Engineer: How does an antibody grip a surface that mixes arginine-rich loops and strands with helices bearing both acids and exposed leucines? That is the problem posed by this site on a DNA/RNA non-specific endonuclease from Collinsella.

The target: MCGPESLGQGERGDISRIHPAGWRQQRYDFIPGQSLYNRCHLIAWSLCGENANRKNLLTGTRYLNETGMLPFEEQILGYIRDTGNHVLYRVTPMYNEEELVCRGVRLEAQSVEDHGKTLCFHVYCYNLQPHVQIDYATGRNQASGD

The starting Fv, numbered sequentially along each chain: VH: QVQLQQSGAELVRPGTSVKISCKASGYKFLAWDMGWVKQRPGHGLEWIGDIYPLTGGTNYNEKFKGKATLTADTSSSTAYMQLSSLTSEDSAVYFCATWNDDDIYWGQGTTLTVSS VL: DIQMTQSSSSFSVSLGDRTTITCKASEDIDDFLAWFQQKPGNAPRLLISGENLKETGVPSRFSGSGSGKDYTLSITSLQTEDVATYYCQQYDRDPFTFGGGTKLEIK

Analyst: It needs charge and shape to match together. All the structures and binding effects here are computed, not measured. Binder residues are marked heavy or light, and the rest are the target's.

Engineer: What about heavy W99->S, in CDR-H3, where the tryptophan rests against R12?

Analyst: The predicted effect is positive, and this becomes the working design. Serine makes no lasting contact, but light Y91 now meets R17. Removing the bulky ring may let neighbouring loops settle.

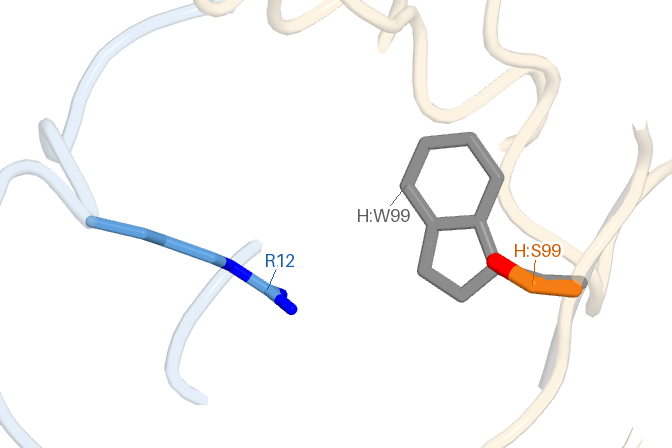
Heavy W99->S beside R12, with the old side chain gray, the new one orange and target residues blue. Each close-up shows one of several predicted models, with close polar atoms joined by dashes; only those that persist from model to model count as bonds in the text.

Engineer: And heavy D33->N in CDR-H1? That aspartate now only grazes R12.

Analyst: A large predicted loss, with no reliable pose. Negative charge near R12 may matter, though so faint a contact hardly explains it.

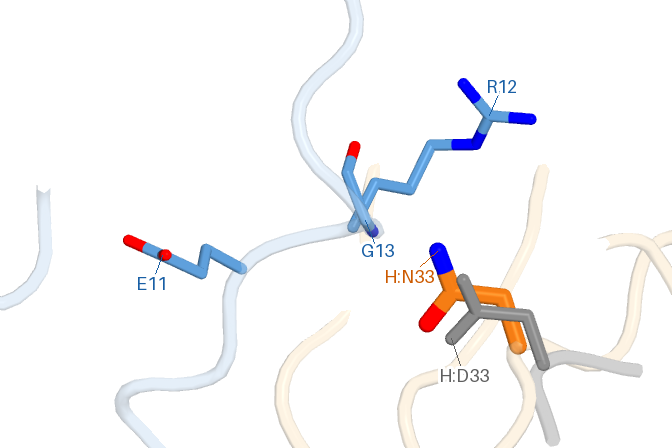
Heavy D33->N with E11, R12 and G13.

Engineer: Light D92, in CDR-L3, hydrogen-bonds to S16 and the backbone of R17. What does light D92->Y do?

Analyst: It is expected to be a far weaker binder, and the complex cannot be placed confidently. The ring may be too large for this close approach.

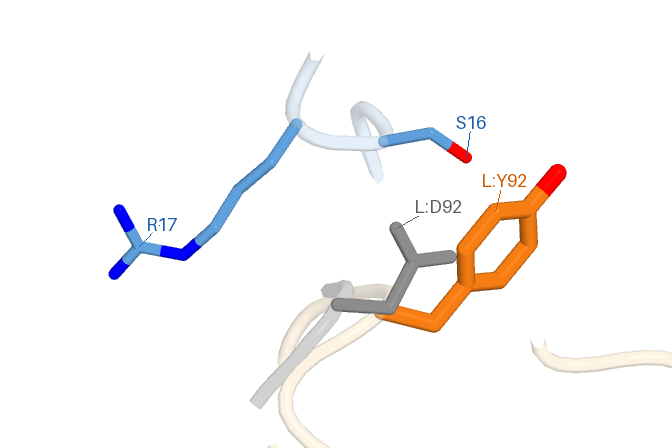
Light D92->Y overlaid on the working design's pose, with S16 and R17.

Engineer: Suppose we combine heavy A31->K, light L53->S and light E55->S. The alanine contacts E66 and L70, the leucine touches Q25 and bonds to R27 through its backbone, and the glutamate brushes R27 and Q34.

Analyst: That is predicted to impair binding severely. The lysine forms a salt bridge with E73, but neither serine holds a contact and the pose shifts. No single change can be blamed.

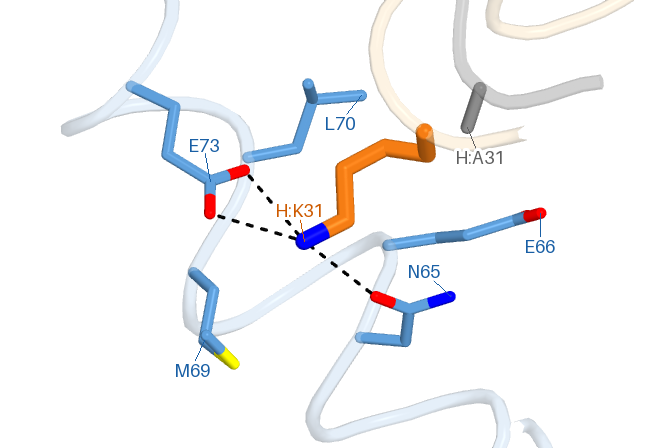
Heavy A31->K with N65, E66, M69, L70 and E73.

Engineer: How about light D92->Q, replacing the same partner of S16 and R17?

Analyst: Again the predicted loss is large and no dependable pose emerges. Glutamine can hydrogen-bond, but may reach too far for this spot.

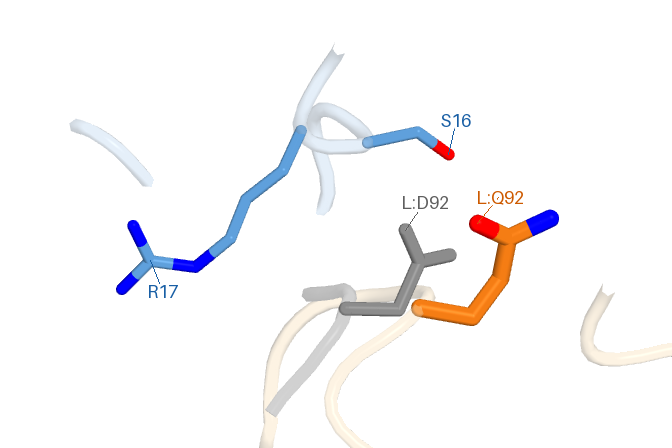
Light D92->Q overlaid on the working design's pose, with S16 and R17.

Engineer: Heavy Y105, in CDR-H3, lies against G33 and bonds to its backbone. What happens with heavy Y105->Q?

Analyst: It is expected to hurt. Glutamine loses that hold, and heavy W32 also leaves G33. Glycine exposes its backbone, which probably suits a flat ring.

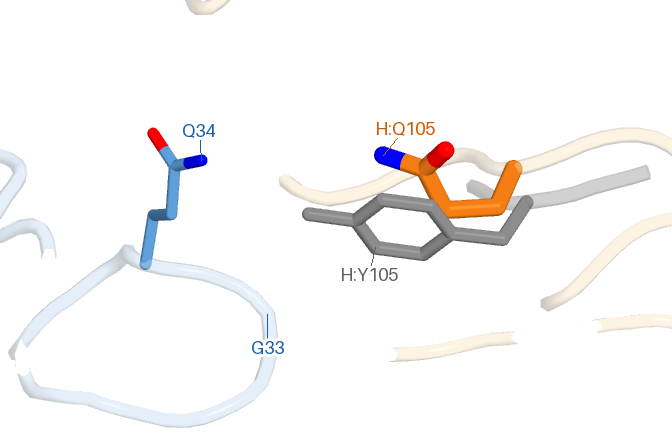
Heavy Y105->Q with G33 and Q34.

Engineer: Its neighbour has no lasting target contact. What of heavy I104->F?

Analyst: A predicted gain, so it joins heavy W99->S in the working design. Phenylalanine stays off the target too, while light L53 picks up Q26. The contacts don't explain the gain, though the ring might support the loop from within.

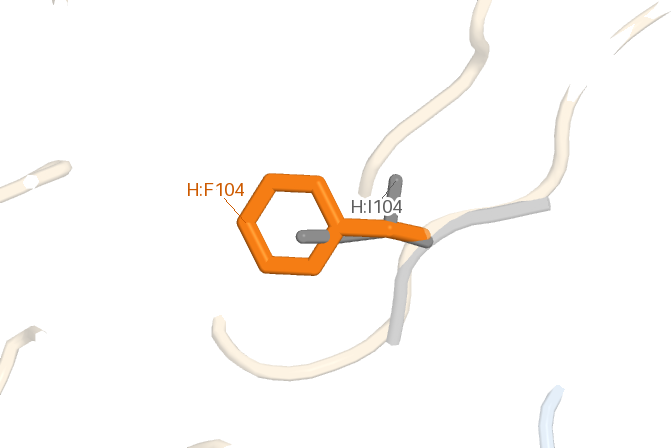
Heavy I104->F, with no target residue near enough to draw.

Engineer: And heavy W32->Y in CDR-H1? The tryptophan sits against G33 and hydrogen-bonds to E66.

Analyst: The predicted effect is strongly negative. Tyrosine bonds to N38, R62, N65 and E66, yet both it and heavy D103 lose touch with G33. Extra hydrogen bonds apparently cannot replace the larger ring's fit.

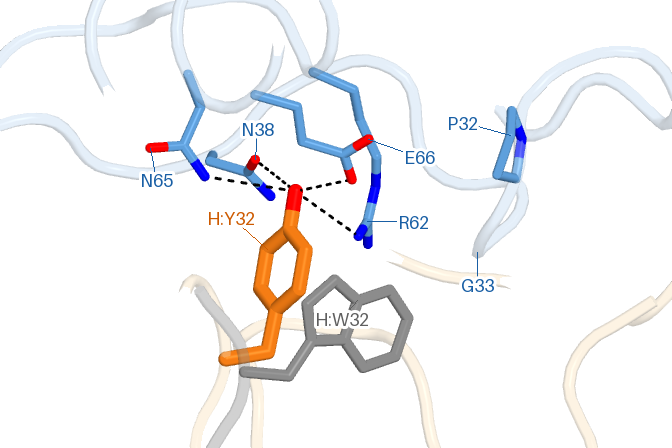
Heavy W32->Y with P32, G33, N38, R62, N65 and E66.

Engineer: Take heavy G56->P, heavy D102->Y and light L53->D together. The glycine skims G8, the aspartate bonds to Q25 and R27, and the leucine contacts Q25, Q26 and R27.

Analyst: This variant is expected to be a much weaker binder, with no trustworthy pose. Proline could strain CDR-H2, tyrosine could crowd CDR-H3, and aspartate gives up nonpolar packing, but their effects cannot be separated.

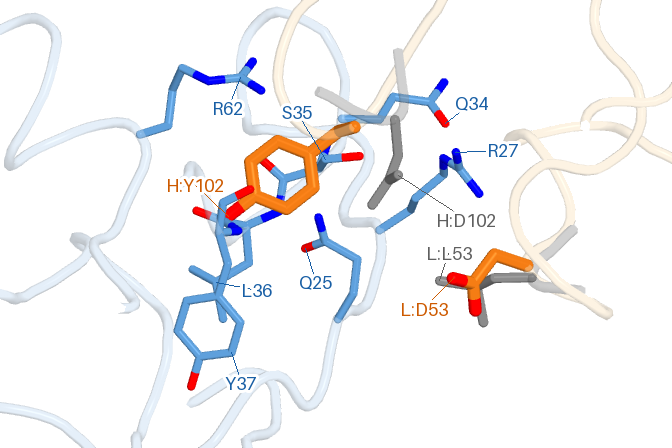
Heavy D102->Y and light L53->D overlaid on the working design's pose, with nearby residues including Q25, R27 and R62.

Engineer: What about heavy A31->M, heavy G57->K and light D31->L? The alanine touches L70, the glycine lies loosely by G8, Q9 and R12, and the aspartate grazes H19.

Analyst: The combination is predicted to impair binding. Methionine contacts N65, E66 and L70, lysine reaches S6 and W45, and leucine still only grazes H19. Heavy L54 loses E74, so added bulk may displace existing packing.

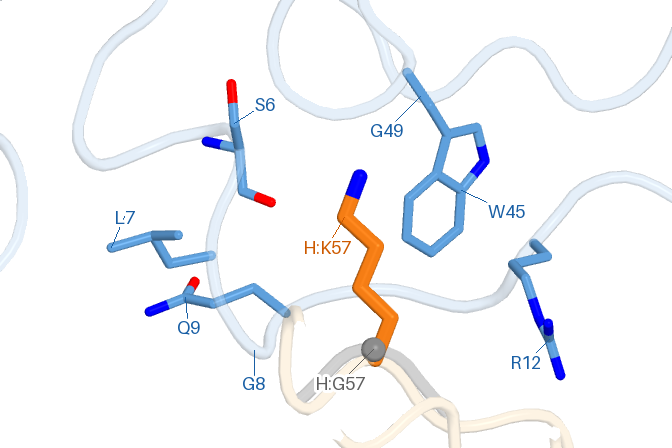
Heavy G57->K with nearby residues including S6, G8, Q9, R12 and W45.

Engineer: And light L53->Q alone? That CDR-L2 leucine lies along Q25 and Q26, with a backbone bond to R27.

Analyst: A predicted loss. Glutamine makes only glancing contact, and light T56 loses its backbone bond to Q34. Leucine probably steadies this loop by packing against the nonpolar stems of polar side chains.

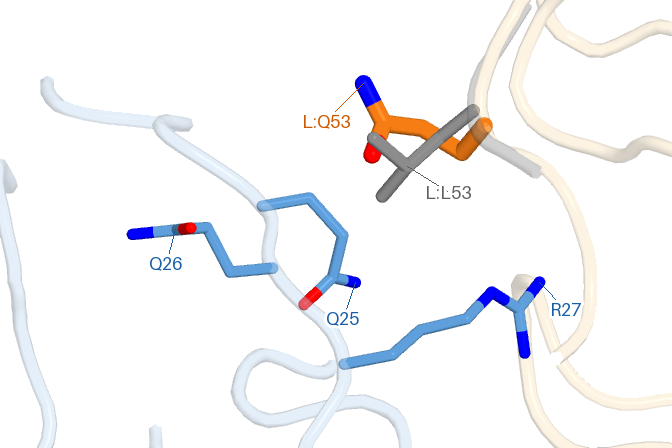
Light L53->Q with Q25, Q26 and R27.

Engineer: How does heavy A31->L fare, where alanine meets L70?

Analyst: It is expected to hurt. Leucine touches E66 and L70, but heavy W32 loses its bond to E66, and heavy L54 leaves L70 and E74. A larger residue seems to push its neighbours off the helix, consistent with the lysine and methionine variants.

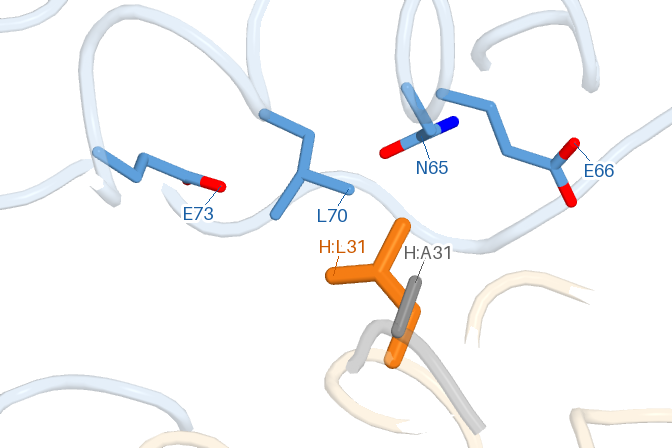
Heavy A31->L with N65, E66, L70 and E73.

Engineer: Light S49, in the framework, hydrogen-bonds to R27. What follows from light S49->A?

Analyst: Predicted binding is essentially unchanged, so serine stays. Alanine bonds to R27 through its backbone, suggesting the hydroxyl is dispensable.

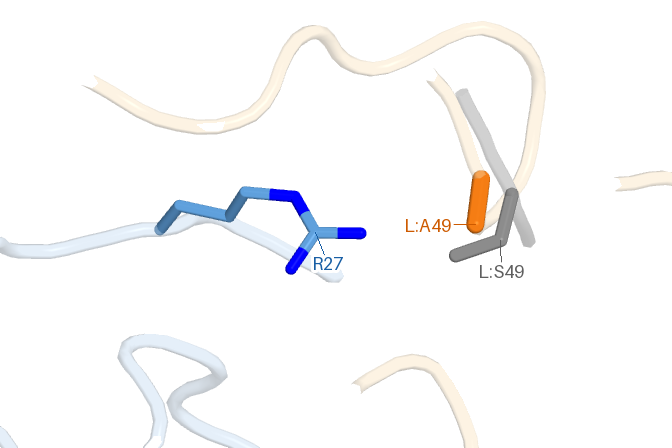
Light S49->A with R27.

Engineer: And light F96->W in CDR-L3, where phenylalanine leans on R17?

Analyst: The predicted effect is neutral, and phenylalanine stays. Tryptophan leans on R12 instead, perhaps trading one arginine contact for an equivalent one.

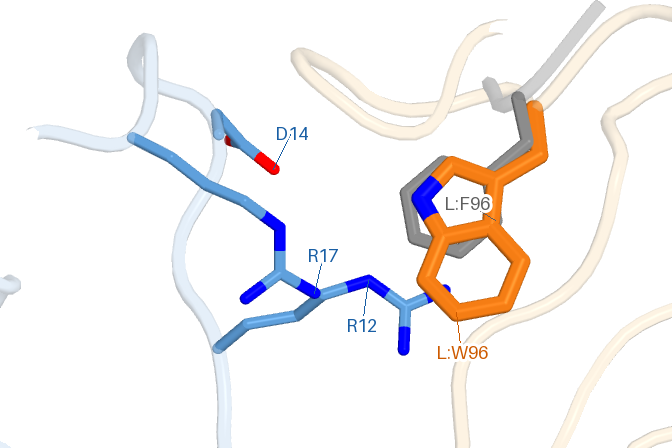
Light F96->W with R12, D14 and R17.

Engineer: Consider light E51->S, light E55->V and light D92->L. The first touches H19, the second R27 and Q34, and the third sits against S16 with a backbone bond to R17.

Analyst: Together they are predicted to improve binding, and all three enter the working design. Serine leaves H19 and valine makes only faint contact, while leucine keeps the S16 packing and R17 bond. Light R93 gains a bond to S16, though heavy D33 loses its salt bridge with R12. Leucine branches where aspartate does, so shape may matter more than charge there, but no one change can take the credit.

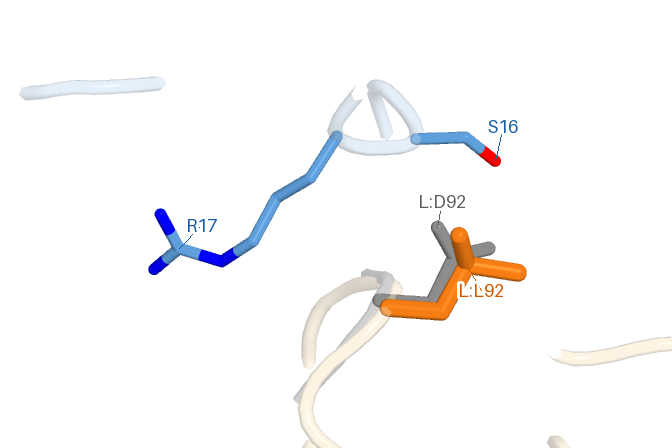
Light D92->L with S16 and R17.

Engineer: What about light D94->N? The aspartate touches G13, and their backbones hydrogen-bond.

Analyst: No real difference is predicted, so aspartate stays. Asparagine loses G13, but the bridge from heavy D33 to R12 returns, possibly compensating.

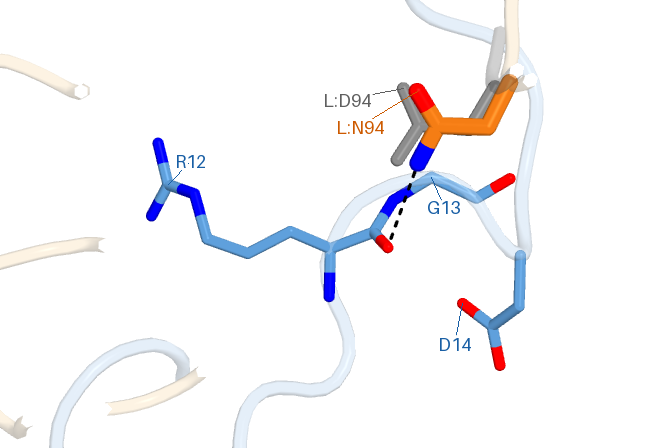
Light D94->N with R12, G13 and D14.

Engineer: And heavy G57->L, heavy N100->D and light F32->N? The glycine skims G8 through G10, the asparagine bonds to N38 and E66, and the phenylalanine covers R17, I18 and H19.

Analyst: The predicted effect is negative. Leucine reaches G10 and R12. Aspartate pairs with R62 but sits near the like-charged E66, and asparagine swaps broad packing for bonds to R17 and R39. Repulsion or lost packing could be responsible, though neither is isolated.

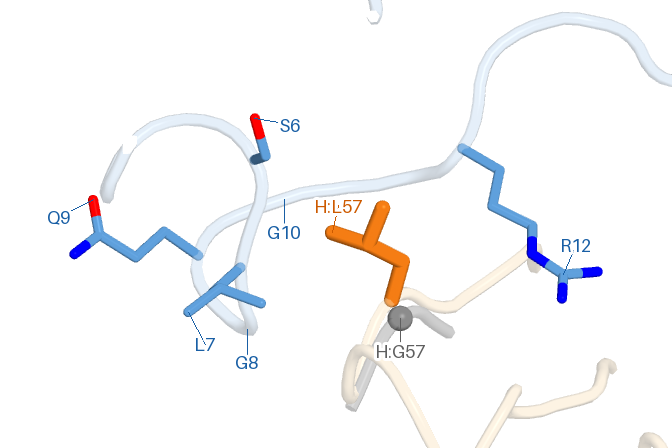
Heavy G57->L with nearby residues including G8, Q9, G10 and R12.

Engineer: Which design comes out best overall?

Analyst: The one carrying heavy W99->S, heavy I104->F, light E51->S, light E55->V and light D92->L. It is expected to be a far stronger binder than the start, with a confidently modelled interface.

Its sequence: VH: QVQLQQSGAELVRPGTSVKISCKASGYKFLAWDMGWVKQRPGHGLEWIGDIYPLTGGTNYNEKFKGKATLTADTSSSTAYMQLSSLTSEDSAVYFCATSNDDDFYWGQGTTLTVSS VL: DIQMTQSSSSFSVSLGDRTTITCKASEDIDDFLAWFQQKPGNAPRLLISGSNLKVTGVPSRFSGSGSGKDYTLSITSLQTEDVATYYCQQYLRDPFTFGGGTKLEIK

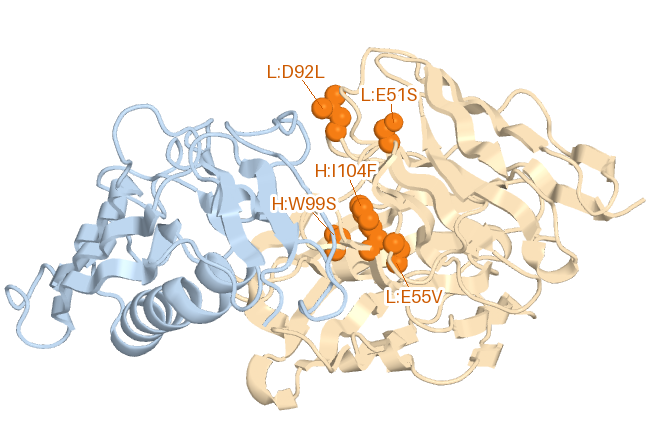
The final complex, with the target pale blue, the binder pale orange and the changed side chains as orange spheres.

Engineer: So what does this target want from a binder?

Analyst: The predictions favor an acidic CDR-H3, with heavy D101 pairing with R39, heavy D102 bonding to Q25, and heavy D103 pairing with R27 and R62, although none was changed alone. They favor large rings at heavy W32 and heavy Y105 against G33, and probably at light F32 over R17 through H19. Heavy L30 and heavy L54 pack along the helix around E74, with a small residue preferred at heavy 31. Light 53 suits leucine, heavy 33 aspartate, heavy 99 serine and heavy 104 phenylalanine. Light 92 accepts aspartate or, alongside its companion changes, leucine.

They disfavor bulk at heavy 31, tyrosine or glutamine at light 92, polar replacements at light 53, and giving up well-fitted packing for extra hydrogen bonds.